# Reading the interface between a minibinder and a DUF5666 domain

The binder covered a surface of strands and loops on its target, a DUF5666 domain-containing protein from Bacteria candidate phyla. The strands presented arginines and threonines beside an isoleucine, a valine and a tyrosine, while the loops added a methionine, a histidine and a glutamate.

Target sequence: MTLATVPAQAAAVSLLLPQTRTGTVQSVRPVDIHGDRYLDLAVSLDDPGSAPVVGRVGAMECPPDLKPGDRVSLRFTMGVITSVSRA

The starting design was a helical minibinder of 91 residues: SVEEIQRRQIREFHEKVREIEEFLRYLRGYESRELRDLRRYFYTLQAYFEEVLREGPTVDVLKDILRVADYIIAQLYEIIREVERRRRRAQ

Backbone model:
């Protein structure tokens, strides 16, 4: 099993500016880590040519009942999804 | 108040840093590409936190920083569980 790696695109300038992207959820997998609930998400971004984003987000930072097919807005900080909202 | 929320967020970040440092001490001697990358990422997060404080933090940016710290903690737990699993199998 491969642990999630540090995002390769963490440049100093991009570190200071949060980024938001929209897309469609492909999969949602709940995960418990030491009593805290997370979601492993795969999201197909609206941007043409973009590879799906795979990330782990705290369940409390996501809307309830997130399902494949849902439209979402992803907030990134340092390449990590830090917030998910419905688009 | 905004100032009160931000003070709490800053305290929380320092607590998470201490937790991360404890995990890294526990993992002293264990080597992997994943752990090396997490160490660099943690130092980058700390540098970013200091820059945010210097430039004037907002509640939303401090929340993002706390969430990145939580991500690091979660990844460290996964590494620690793998290390402990290997020790049990070796006995």
């Amino acid at each position: 099993m491969t642990l999630a790696t540090v995002p390769a695109q963490a440049a100093a300038v991009s570190l200071l500016l949060p980024q938001t992207r929209t897309g469609t959820v492909q999969s949602v997998r709940p995960v418990d880590i030491h009593g805290d609930r997370y979601l492993d998400l795969a999201v197909s971004l609206d941007d043409p040519g973009s590879a799906p984003v795979v990330g782990r987000v705290g369940a409390m930072e996501c809307p309830p009942d997130l399902k494949p097919g849902d439209r979402v807005s992803l907030r990134f900080t340092m390449g990590v999804i830090t917030s998910v909202s419905r688009a | 108040s905004v100032e009160e929320i931000q003070r709490r967020q800053i305290r929380e970040f320092h607590e998470k840093v201490r937790e991360i440092e404890e995990f890294l001490r526990y993992l002293r001697g264990y080597e992997s590409r994943e752990l090396r990358d997490l160490r660099r990422y943690f130092y980058t997060l700390q540098a970013y936190f200091e820059e945010v404080l210097r430039e004037g933090p907002t509640v939303d940016v401090l929340k993002d920083i706390l969430r990145v710290a939580d991500y690091i903690i979660a990844q460290l737990y996964e590494i620690i569980r793998e290390v402990e699993r290997r020790r049990r199998r070796a006995q």

All structures and binding effects here were predicted by computation, and experiments might show otherwise.

At the start, binder helix 2 gathered Y41, T44, L45 and Y48 around target M78. Helix 3 ran from D64, beside target R75, to Y77, beside target H34. Each variant was built on the template, meaning the best design so far, and compared with it. Target residues are labelled as such throughout, and all others belong to the binder.

## Helix 3 over target I33 and Y38

The first variant combined A74Y and Q75Y, and the predicted verdict was destabilizing for binding. In the template, the small A74 sat against target I33 and Y38, while Q75 only grazed target L3, A4 and R56. With both tyrosines present, the binder could not be placed reliably. Crowding by the large rings was a plausible cause, although neither change was tested alone. The starting design remained the template.

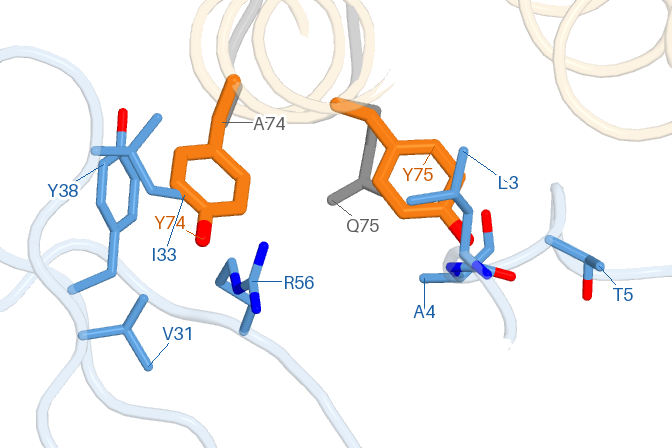
A74Y and Q75Y laid onto the template's pose near target I33, Y38 and R56, with old side chains gray, new ones orange and target residues blue. Only one of the repeated predictions is pictured each time, with dashes for its possible hydrogen bonds; a bond that most other predictions lack is treated as absent in the text.

## Helix 2 beside target L16 and M78

For Y48F, the predicted affinity was essentially unaltered. Phenylalanine lay against target L16 and M78 just as tyrosine had, which suggested that the hydroxyl contributed little. The template kept Y48.

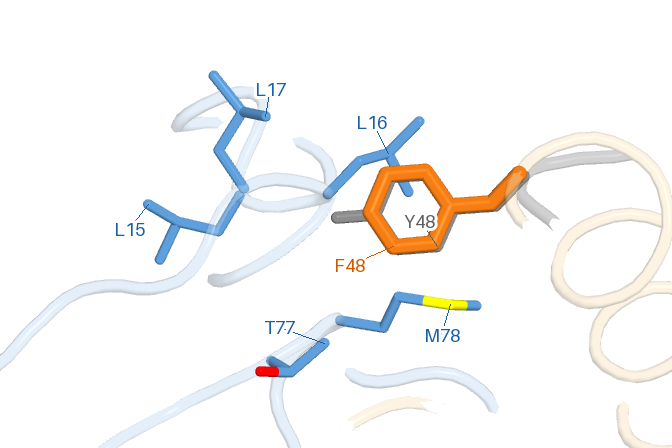
Y48F beside target L15, L16, L17, T77 and M78.

The Y48T variant was predicted to engage the target about as strongly as the template did. Threonine still reached target L16 and M78, although T44 lost touch with target M78 and D64 no longer nestled against target R75 and T82. An aromatic ring thus seemed dispensable at position 48 in this template. The change was not carried forward.

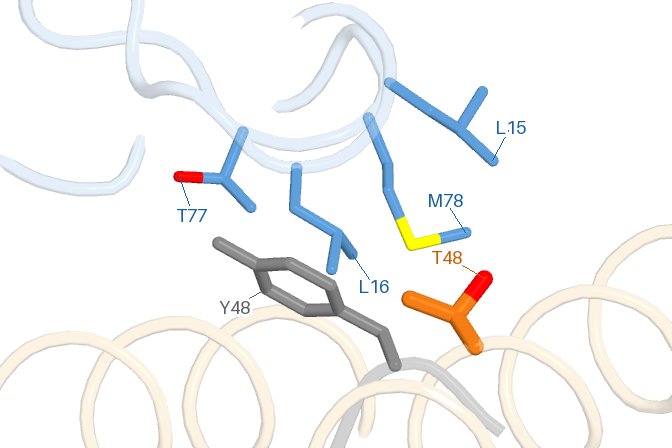
Y48T beside target L15, L16, T77 and M78.

## Helix 3 against target R75

The D60Q form of the binder gripped the target more tightly in the prediction. Aspartate had scarcely reached target R75, whereas the longer, neutral glutamine rested against it. Elsewhere, K63 gained a salt bridge to target E61, and R67 lost its hydrogen bond to the backbone of target T82. Better reach may have helped, and removing a nearby negative charge may have freed K63 to pair across the interface. This variant became the template.

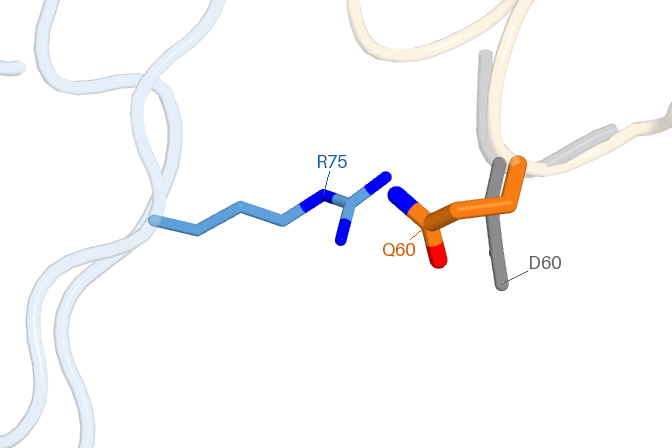
D60Q next to target R75.

The next change was D64E, and its predicted verdict was strongly destabilizing for binding. D64 had formed a salt bridge with target R75 and hydrogen bonds with target T77 and T82, while fitting closely against them. The glutamate variant had no dependable pose. Because the charge was conserved, the likely problem was geometry: an extra methylene could carry the carboxylate past its partners. D64 stayed.

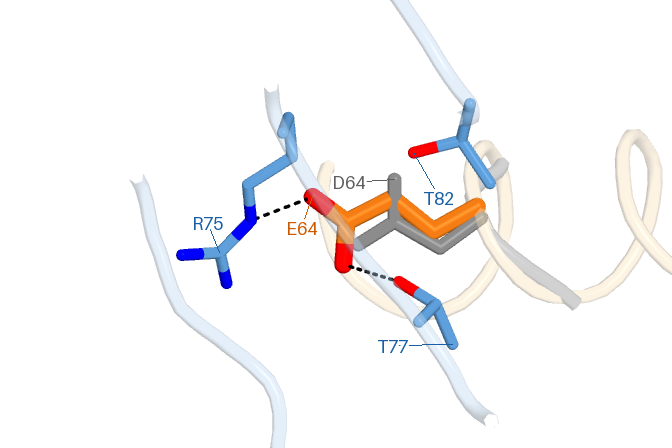
D64E among target R75, T77 and T82.

## Helix 3 along target I33, H34 and R56

With Y77L, the predicted affinity was severely compromised. Y77 had lain against target I33 and H34, and with leucine in its place the binder's position became uncertain. A flat aromatic ring can meet a histidine in ways that a branched aliphatic group cannot, which may have accounted for the loss. The change was dropped.

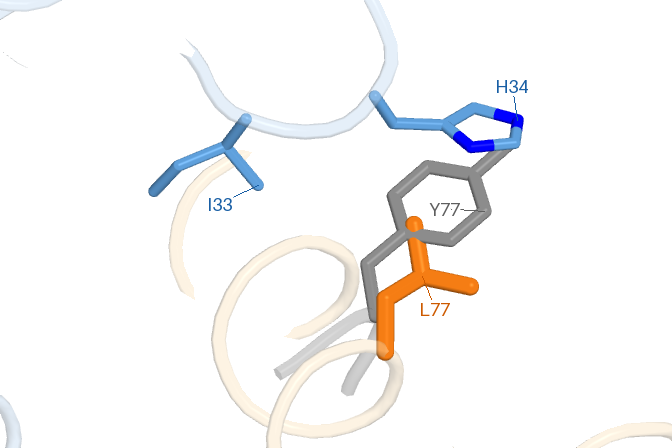
Y77L near target I33 and H34.

The Q75R variant was computed to engage the target less strongly than the template did. In this template, Q75 made a hydrogen bond to target R56, whereas arginine only brushed target T5. The contacts of A74 with target Y38 and of E78 with target I33 also disappeared. Glutamine can accept a hydrogen bond from an arginine, so a second positive side chain was probably a poor substitute. Q75 was retained.

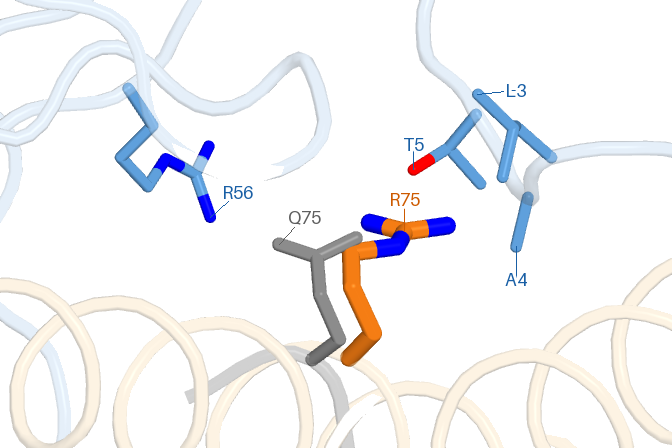
Q75R with target L3, A4, T5 and R56.

The E78K form was expected to grip the target far less tightly. E78 had leaned on target I33 and formed a salt bridge with target R56, and no trustworthy pose emerged for the lysine variant. Reversing the charge presumably turned attraction into repulsion, consistent with the result for Q75R. The template kept E78.

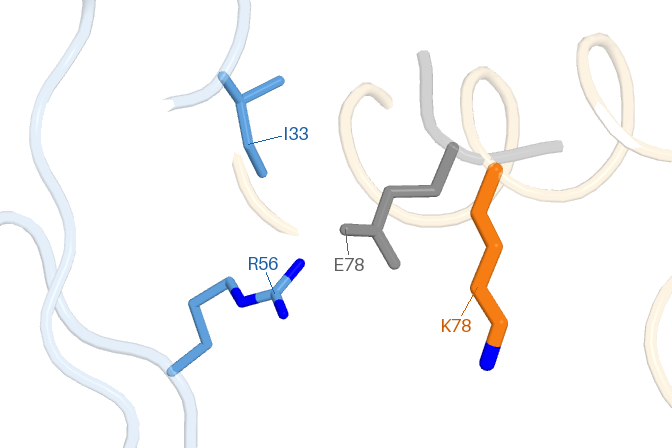
E78K near target I33 and R56.

## Helix 2 beside target M78 and V80

For the change Y41L, the predicted verdict was strongly stabilizing for binding. Tyrosine had touched target V6, P7, M78 and V80 and made a hydrogen bond to the backbone of target M78. Leucine kept only the nonpolar contact with target M78. The binder shifted, bringing Y71 against target R56 and costing D64 its hydrogen bond to target T77.

Leucine suits the flexible, nonpolar side chain of methionine, and its smaller size may have let the helices settle more comfortably. The contacts alone did not explain so large a gain, a reminder that a residue that touches more of the target need not serve the design better. Y41L joined D60Q in the template.

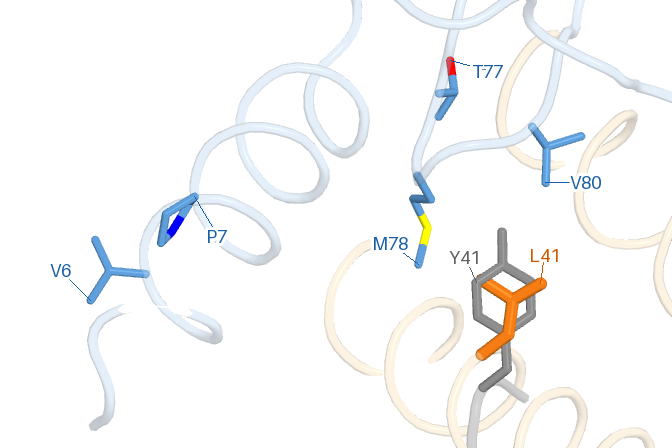
Y41L among target V6, P7, T77, M78 and V80.

## Across the interface: target H34, M78 and R75

When Y77D and E78M were made together, the predicted affinity was badly compromised. Aspartate still touched target H34 and methionine still touched target I33, but the salt bridge from position 78 to target R56 was gone. Losing that bridge, losing the aromatic ring, or both could have been responsible. Neither change was kept.

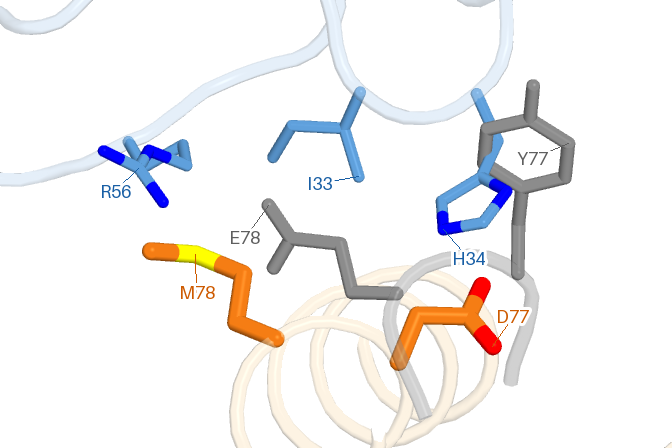
Y77D and E78M facing target I33, H34 and R56.

The variant carrying T44W and Y77L was predicted to engage the target much less strongly than the template did. Threonine had rested on target M78, yet the far larger tryptophan hardly met it, while L77 maintained contact with target H34. The binder moved, K63 lost its salt bridge to target E61, and R67 regained its hydrogen bond to the backbone of target T82. Tryptophan may have been too bulky for the site, but its effect could not be separated from that of Y77L. Both were set aside.

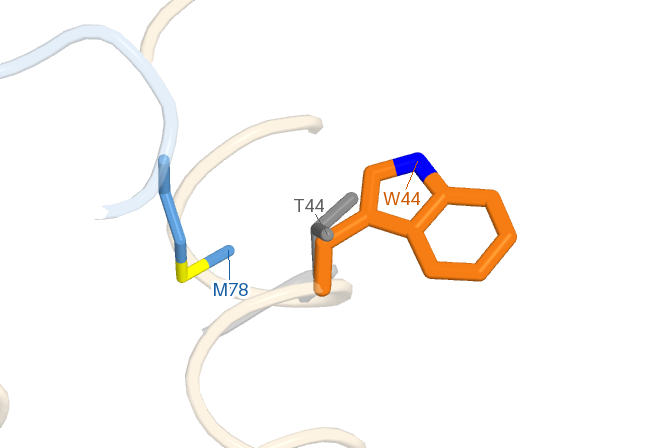
T44W next to target M78.

The Q60L form gripped the target far less tightly in the model. Leucine made only glancing contact with target R75, where glutamine had lain against it. Again the K63 salt bridge to target E61 vanished as the R67 bond to the backbone of target T82 returned, reversing the exchange seen with D60Q. Removing the negative charge at position 60 was apparently not enough, and a polar side chain seemed better suited to this charged patch. Q60 stayed.

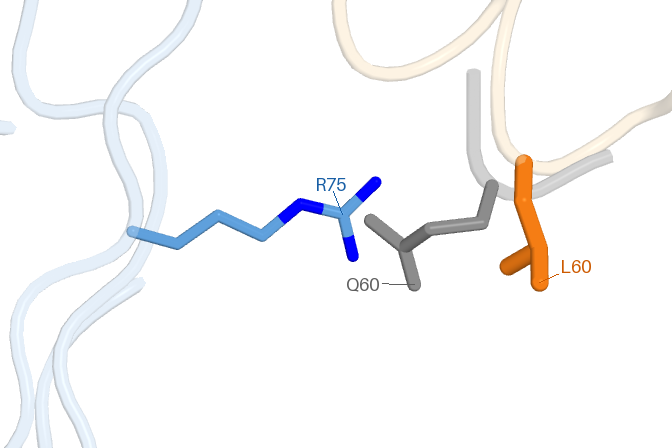
Q60L next to target R75.

Y77L was then tried alone on the template containing L41, and the predicted verdict was destabilizing for binding. Leucine touched target I33 as well as target H34, whereas tyrosine had touched only the histidine. The added contact apparently did not make up for the tyrosine, which was retained.

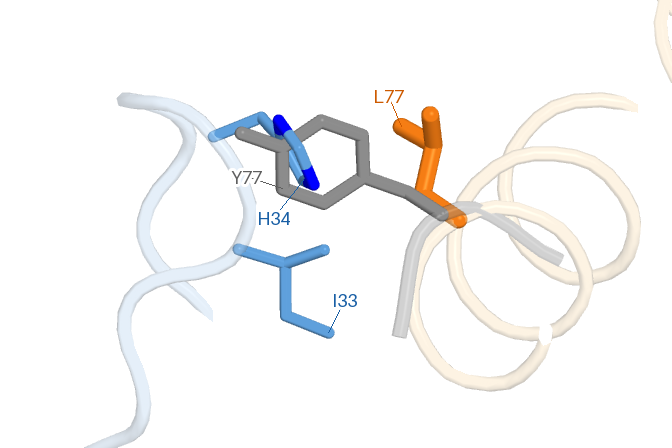
Y77L beside target I33 and H34.

For Y48R, the computed affinity was severely compromised. Arginine still lay against target M78, as tyrosine had, but K63 lost its salt bridge to target E61. Phenylalanine and threonine had been tolerated here, though on the starting design, so the trouble was more plausibly a long, charged side chain in nonpolar surroundings than the missing ring. The template was unchanged.

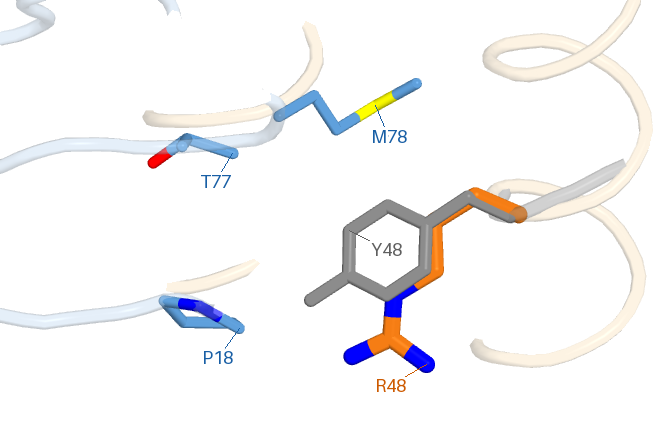
Y48R near target P18, T77 and M78.

## The rim of the interface on helices 1 and 2

The variant combining F23L and R40Q was predicted to engage the target more strongly than the template did. F23, on helix 1, had only skimmed target H34, and L23 made no lasting contact with the target. Neither arginine nor glutamine at position 40, on helix 2, held a steady contact. Y77, however, gained a hydrogen bond to target H34.

The benefit therefore seemed indirect, perhaps arising from a small adjustment around that histidine, and it could not be assigned to either change alone. Both entered the template.

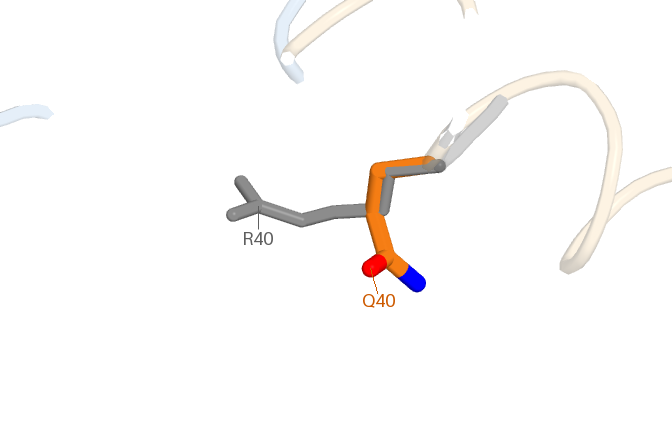
R40Q on the binder, with no target residue near enough to be drawn.

## Helix 3 at target H34 and R75

On this template, the predicted affinity for Y77L was compromised. Tyrosine had both pressed against target H34 and hydrogen-bonded to it, while leucine kept the contact without the bond. That bond was unlikely to be the whole explanation, because leucine had also fared worse on templates that lacked it. The shape of the aromatic ring probably mattered too, and Y77 stayed.

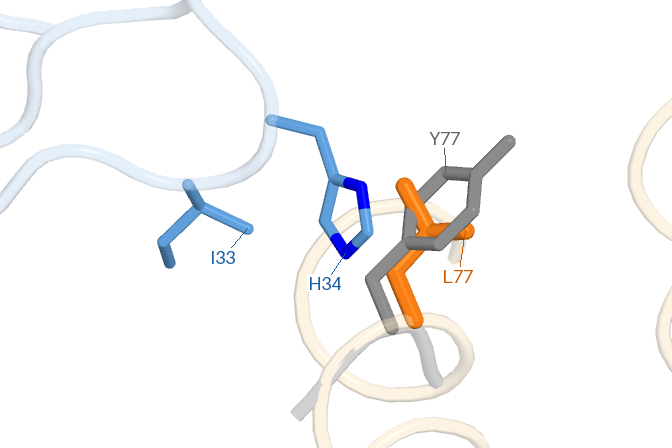
Y77L with target I33 and H34.

The change Q60A drew a predicted verdict of destabilizing for binding. Alanine scarcely reached target R75, on which glutamine had rested. The binder shifted, losing the K63 salt bridge to target E61 and the Y71 contact with target R56, although Y48 gained a hydrogen bond to the backbone of target L16. Glutamine was kept, having outperformed aspartate, leucine and alanine, probably because it combined length with neutral polarity.

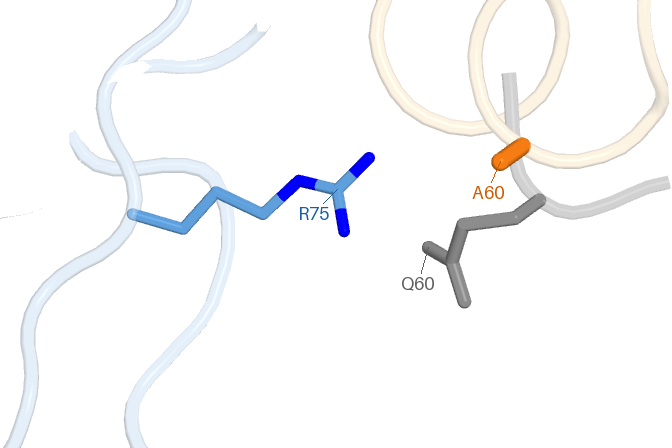
Q60A next to target R75.

## The whole interface

The best design carried F23L, R40Q, Y41L and D60Q, and was predicted to bind far better than the start, with a confidently modelled interface.

Final sequence: SVEEIQRRQIREFHEKVREIEELLRYLRGYESRELRDLRQLFYTLQAYFEEVLREGPTVQVLKDILRVADYIIAQLYEIIREVERRRRRAQ

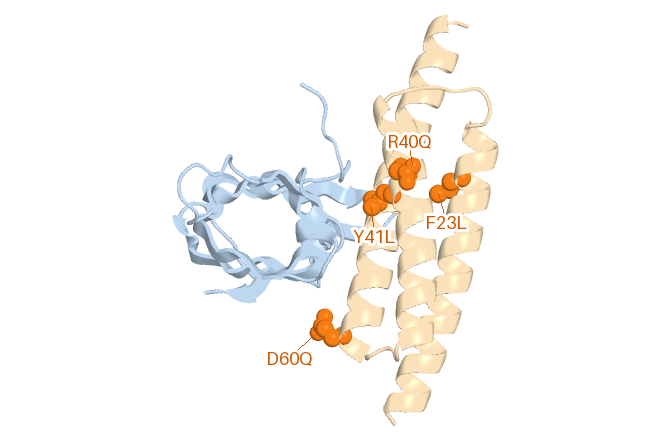
The whole final complex, with the target pale blue, the binder pale orange and the side chains that differ from the start shown as orange spheres.

Around target M78, the predictions favored an uncharged, largely nonpolar cradle formed by L41, T44, L45 and Y48. Leucine was much preferred to tyrosine at position 41. Position 48 accepted phenylalanine or threonine in the starting design, whereas arginine was later strongly disfavored. At the rim, L23 and Q40 were favored as a pair.

Near target R75, the predictions favored polar side chains of the appropriate length: glutamine at position 60 and aspartate, rather than glutamate, at 64. K63 and R67 supplied positive partners for target E61, and every variant that lost the K63 bridge was predicted to bind less well, although K63 itself was never changed. V68 and Y71, also untested, covered target V80.

Farther along helix 3, the favored arrangement placed the small A74 against target I33 and Y38, tyrosine at position 77 against target H34, and Q75 and E78 opposite target R56 as a hydrogen-bond acceptor and a negative charge. The predictions argued against positive charge at 75 or 78, leucine at 77, and short or nonpolar side chains at 60. They also cautioned against large aromatic residues at 44, 74 and 75, though those were tried only in paired changes.